# Mutations in a nanobody directed at a LytTR DNA-binding domain

The surface covered by the nanobody combined helices, short strands and loops, with hydrophobic side chains lying among polar and charged ones. It belonged to a LytTR family transcriptional regulator DNA-binding domain-containing protein from Limosilactobacillus, of which the sequence may represent one domain. All structures and binding effects were computed, and none was tested experimentally.

Target: MNVNFSNILYISTTKFPHKLKIVTSNGQGEFSGDIKTIEQNYPLFFKASQSSLINLQNVETINTKKRLIKFSNNDYLKYSRSRSKELNNLYKSSQ

Starting nanobody: DVQLQASGGGSVQAGGSLRLSCVASQNISRFRALGWYRQVPGSQRERVALIFFGRPTYAGSVEGRFTISRDNAKNSIYLQMNNLKPEDSAVYYCRAVTRNDYWGQGTQVTVSS

Here is the predicted structure of the unmutated complex.
């Protein structure tokens, strides 16, 4: 995967097995892979749910009541309840 | 459960240098937020330096004088403090953030004029 990490907003699953969506500040694409493998090889991502990895540095806001992450392109991702404490601790530490 | 052991504090004259160390009981390579904070009695802890997803940031009052670093092989976080000033006197705490907040016990830095 040959994209600049700072431009990546998130990577998520698609309806097709082993096909992931990557969304950047400049657009989006699809590629073959699995969330688990990407997480293992690219530790700078934060796993927000079983279906998604995010670049926490590019999060615009977090709605803790609805468990929604908003990105600069106005996309939203829901994060899992089990990830809430770590996500919120990390996000607060960056502000 | 992660334990953090801070050391390296002491007394120094203004203009001097100190290097703080913080050793973790577990592998720190998985921590995405590692930092140093300081506290003067009667005040809240303030952030001094933070490595956040590999990128260091600093409080404005210490930028250019302090450097945070990490050594994953030694499970250690460091704060190099140069050109120290009396207002840098405080208890310095290291912090590691995962699902939980982990804090070191603190190490006293005293800078005399």

Numbering ran sequentially along each chain, without an antibody scheme. Each variant was built on and compared with the baseline, the best design up to that point. The starting nanobody had no reliably modeled binding position.

## T98→G

Predicted engagement of the target by the CDR3 variant T98→G intensified greatly. The nanobody now adopted a defined position, with the G98 backbone hydrogen-bonded to target N89. Removing the branched side chain may have let the loop approach the helix more closely. This variant became the baseline.

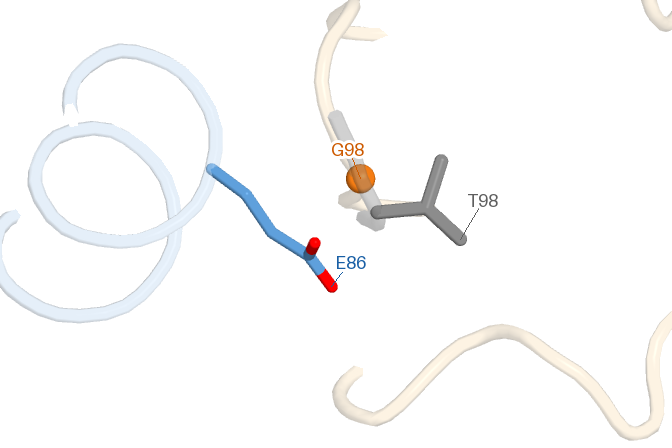
T98→G near target E86, with the old side chain in gray, the new residue in orange and the target in blue. Each close-up shows one of several predicted models, with close polar atoms joined by dashes; the text follows the consensus of the predictions, so the two can differ.

## V97→N

The computed call for V97→N in CDR3 was that binding went down. Valine had rested against target N89 and L90. Asparagine still touched N89 and hydrogen-bonded to its backbone and to target S93, but lost L90. The polar bonds apparently did not repay the lost hydrophobic contact, and valine was retained.

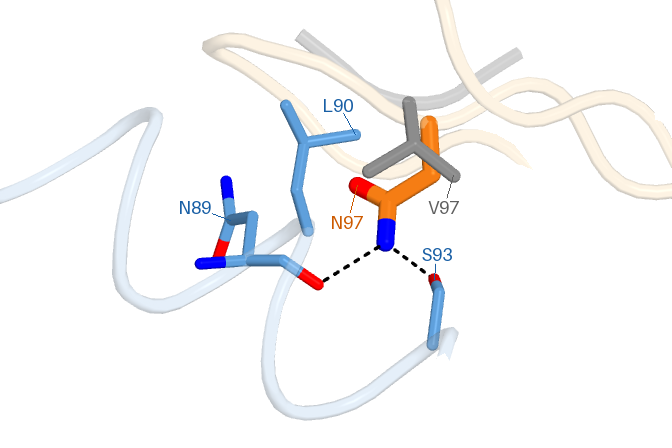
V97→N with target N89, L90 and S93.

## F53→L

With F53→L modifying CDR2, predicted affinity fell. The ring had covered target L44, F46, L56 and L90, whereas leucine reached only L56 and Q57. Binder R32 gained a salt bridge to target E86, but leucine probably gave up too much packing while remaining fairly bulky. The baseline stood.

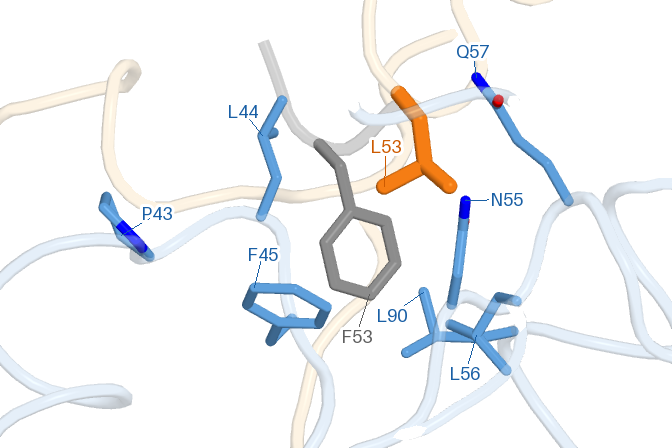
F53→L with target L44, L56, Q57 and L90.

## F53→W, V97→I and N100→Y

The modeled verdict on F53→W, V97→I and N100→Y together was greatly reduced binding. No dependable complex emerged. All three enlarged contacting residues, and the last replaced the CDR3 asparagine that hydrogen-bonded to target K85. Crowding was plausible, but no single mutation could be blamed, and none was kept.

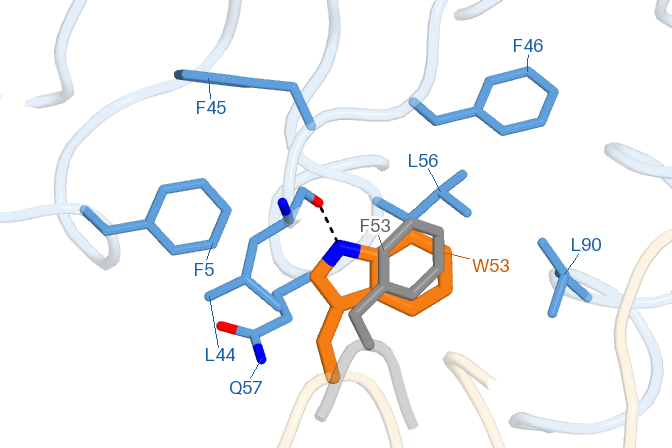
F53→W with target L44, F46, L56 and L90.

## F53→S

Engagement by the F53→S variant was predicted to strengthen. Serine touched target L56 and formed a backbone hydrogen bond to Q57, although binder F52 lost contact with Q57. Binder R32 in CDR1 now lay against target F46 and L56 and formed a salt bridge to E86. A small residue at 53 may have made room for R32 on the hydrophobic patch. This became the baseline.

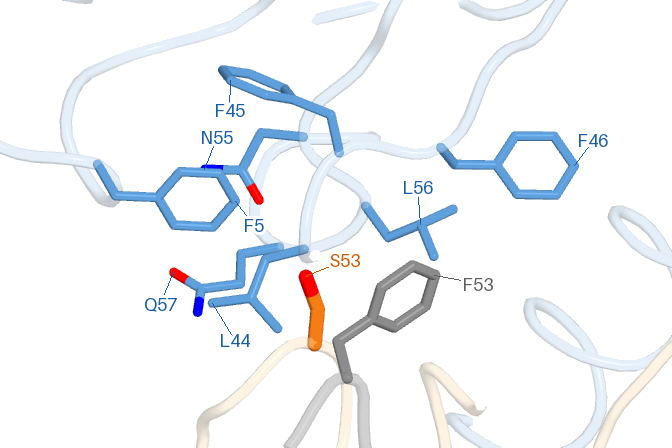
F53→S with target L44, F46, L56 and Q57.

## R55→I

For R55→I in CDR2, the prediction was weaker binding. Isoleucine preserved contact with target Q57 but could not reproduce arginine's hydrogen bond to it. Binder R32 also exchanged its salt bridge with target E86 for a hydrogen bond to the L44 backbone. A polar partner seemed to suit Q57 better, and arginine stayed.

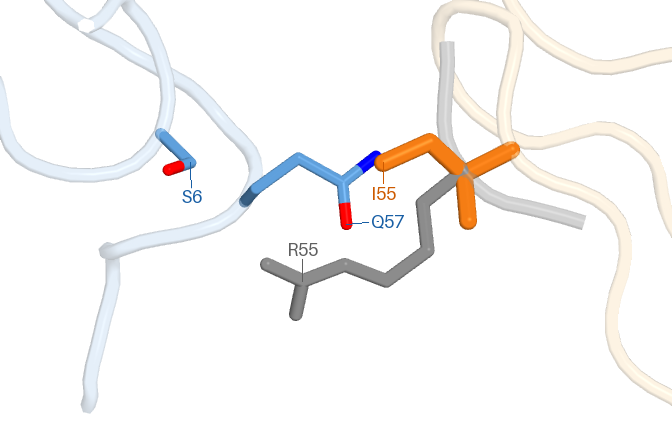
R55→I with target S6 and Q57.

## L50→T, F52→I and S53→N

When CDR2 was modified through L50→T, F52→I and S53→N, computed affinity fell steeply. Beforehand, L50 had grazed target S93 and S94, F52 had lain against L56, L90 and S94, and S53 had engaged L56 and Q57. The variant could not be placed reliably, leaving the individual effects unresolved, and it was dropped.

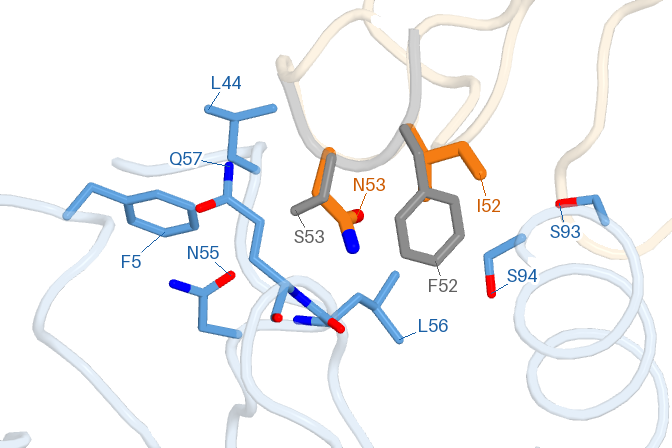
F52→I and S53→N laid onto the earlier design's pose, with target L44, L56, Q57 and S94.

## F52→M

The verdict on F52→M alone was a large predicted loss of binding. The binding position became uncertain. Methionine is hydrophobic but flexible, and may have supported the contacts with target L56, L90 and S94 less well than a more compact, rigid group. Phenylalanine remained in the baseline.

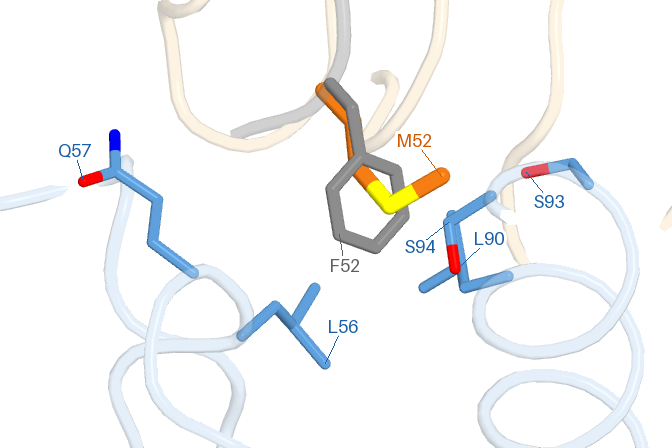
F52→M laid onto the earlier design's pose, with target L56, L90 and S94.

## F52→R, G54→R and R55→Y

Modeled engagement waned sharply with F52→R, G54→R and R55→Y, and no convincing complex remained. The set put a charge at a hydrophobic contact, enlarged a glycine lying close to target L44 and Q57, and replaced the arginine bonded to Q57. Any of these could have contributed, and all were discarded.

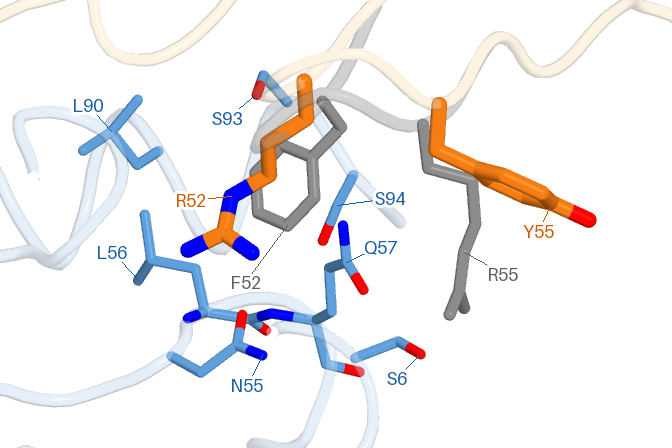
F52→R and R55→Y laid onto the earlier design's pose, with target L56, Q57, L90 and S94.

## R99→Y

The call for R99→Y in CDR3 was that predicted binding went up. Like arginine, tyrosine lay against target K85 and made a backbone hydrogen bond to N89, while binder R32 lost its salt bridge to target E86. These contacts did not explain the gain, though removing a positive charge beside K85 might have helped. The variant became the baseline.

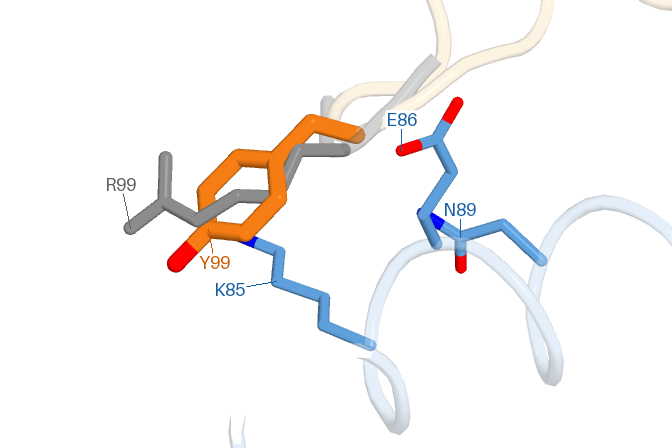
R99→Y with target K85, E86 and N89.

## R32→F

Modifying CDR1 through R32→F lowered expected affinity severely. Arginine had hydrogen-bonded to the backbone of target P43, L44 and F45 while lying across F46, L56 and L90. With phenylalanine, no trustworthy placement was found. The rigid ring could not make those bonds and perhaps fitted the patch poorly. It was not adopted.

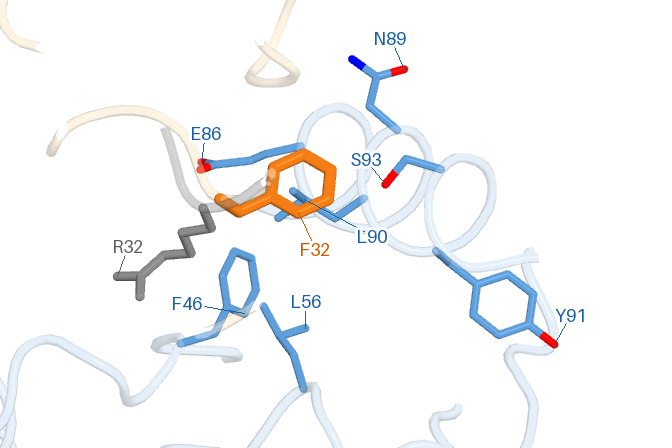
R32→F laid onto the earlier design's pose, with target F46, L56, E86 and L90.

## R95→K

The computed verdict on R95→K in CDR3 was reduced binding. Arginine had only brushed target S93, and lysine made no consistent contact. Binder D101 gained a hydrogen bond to target N89, but binder Y99 lost its own, and binder S53 left target L56. Arginine may have supported the loop arrangement indirectly, and it was retained.

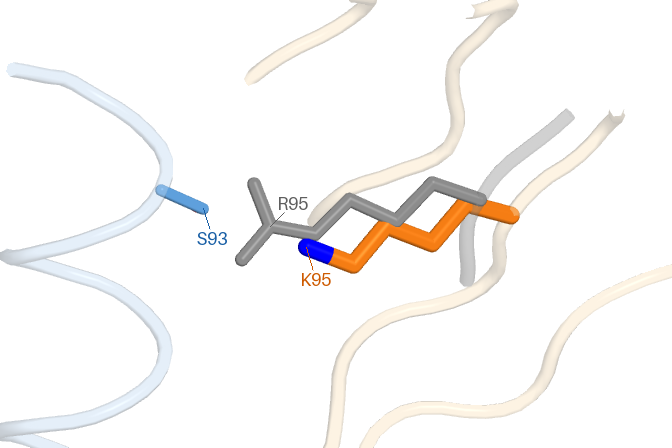
R95→K with target S93.

## S53→R

Engagement by the S53→R variant was predicted to drop markedly. No well-defined complex formed. The long, charged side chain probably could not be accommodated where serine had sat against target L56 and Q57. The baseline was unchanged.

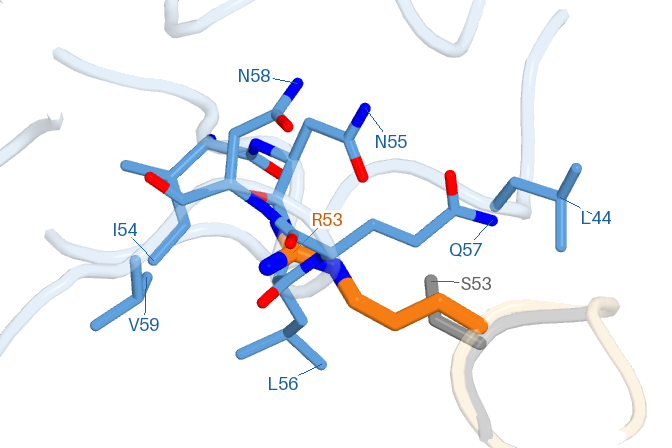
S53→R laid onto the earlier design's pose, with target L44, N55, L56 and Q57.

## G98→E

For G98→E, modeled binding was far down. Glycine's backbone hydrogen bond to target N89 disappeared, and glutamate pressed against the like-charged target E86. Binder S53 and V97 lost contact with target L56 and S93, respectively. Repulsion and added bulk probably outweighed the restored salt bridge from binder R32 to E86, and glycine stayed.

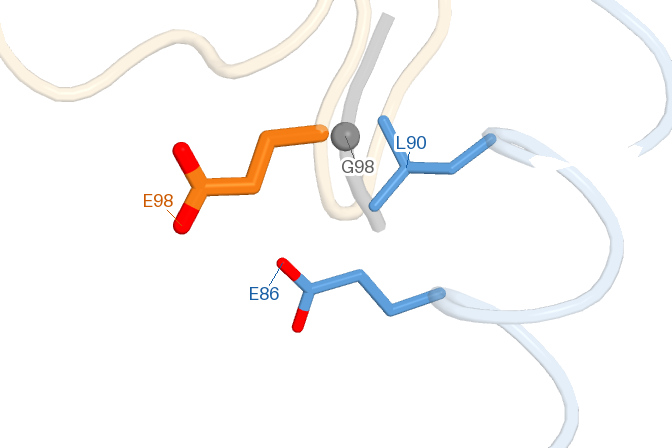
G98→E with target E86 and L90.

## S53→V, R55→Y and Y99→H

With the binder modified through S53→V, R55→Y and Y99→H, predicted affinity declined greatly. The original residues had contacted target L56 and Q57 from CDR2, and K85 and N89 from CDR3. The variant's placement was too uncertain to show which change mattered, and the set was rejected.

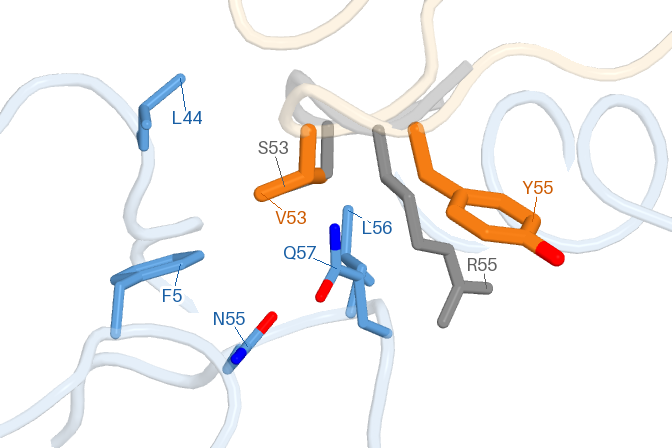
S53→V and R55→Y with target L44, L56 and Q57.

## R32→L, F52→L and Y99→R

The verdict on R32→L, F52→L and Y99→R was improved predicted binding. L32 gave up arginine's hydrogen bonds but nestled against target L44, F46, L56 and L90. L52 retained only target L56, and R99 kept the backbone bond to target N89 without touching K85. Binder L50 settled against target S94, while binder S53 left target L56, touched F5 and hydrogen-bonded to the L44 backbone.

The leucines may have shared the hydrophobic patch more effectively, although their contributions were not isolated. The set was kept, even though it reversed the previously favorable R99→Y.

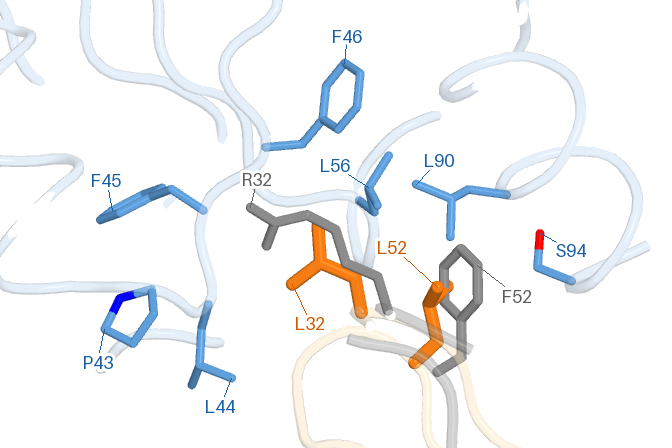
R32→L and F52→L with target L44, F46, L56 and L90.

## The resulting design

This last variant was the best overall, with a confidently modeled interface and far better predicted binding than the start. Its net mutations were R32→L, F52→L, F53→S and T98→G.

Final nanobody: DVQLQASGGGSVQAGGSLRLSCVASQNISRFLALGWYRQVPGSQRERVALILSGRPTYAGSVEGRFTISRDNAKNSIYLQMNNLKPEDSAVYYCRAVGRNDYWGQGTQVTVSS

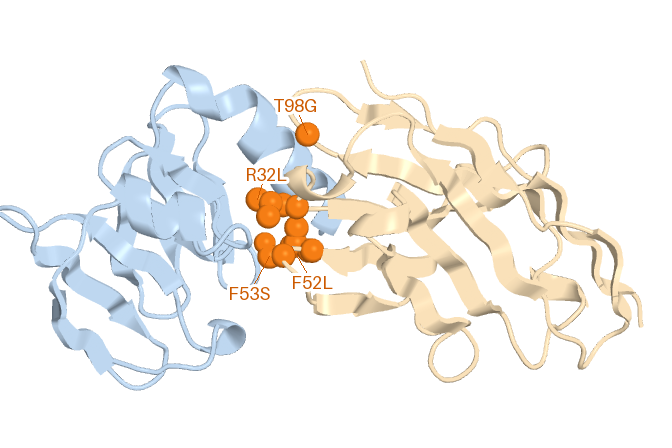
The whole final complex, with the target in pale blue, the binder in pale orange and side chains differing from the start as orange spheres.

## What the predictions favored

The predictions favored covering target L44, F46, L56 and L90 with compact hydrophobic side chains, supplied by binder L32, L52 and V97. The two leucines were tested only together. Beside them, the preferred residues were a small serine at binder position 53 and an arginine at 55 that could hydrogen-bond to target Q57.

Along the target helix, the models favored glycine at binder position 98, with backbone bonds from 98 and 99 to target N89. Tyrosine outperformed arginine at 99 as a single mutation, and arginine outperformed lysine at 95. Binder N100 bonded to target K85, binder L50 touched S94, and framework R47, never varied, bonded to the backbone of target S93, S94 and Q95.

The predictions argued against phenylalanine at binder position 32, methionine at 52, leucine or arginine at 53, isoleucine at 55, asparagine at 97, and threonine or glutamate at 98. A salt bridge to target E86 was not a dependable goal, since it appeared in both stronger and weaker predicted binders.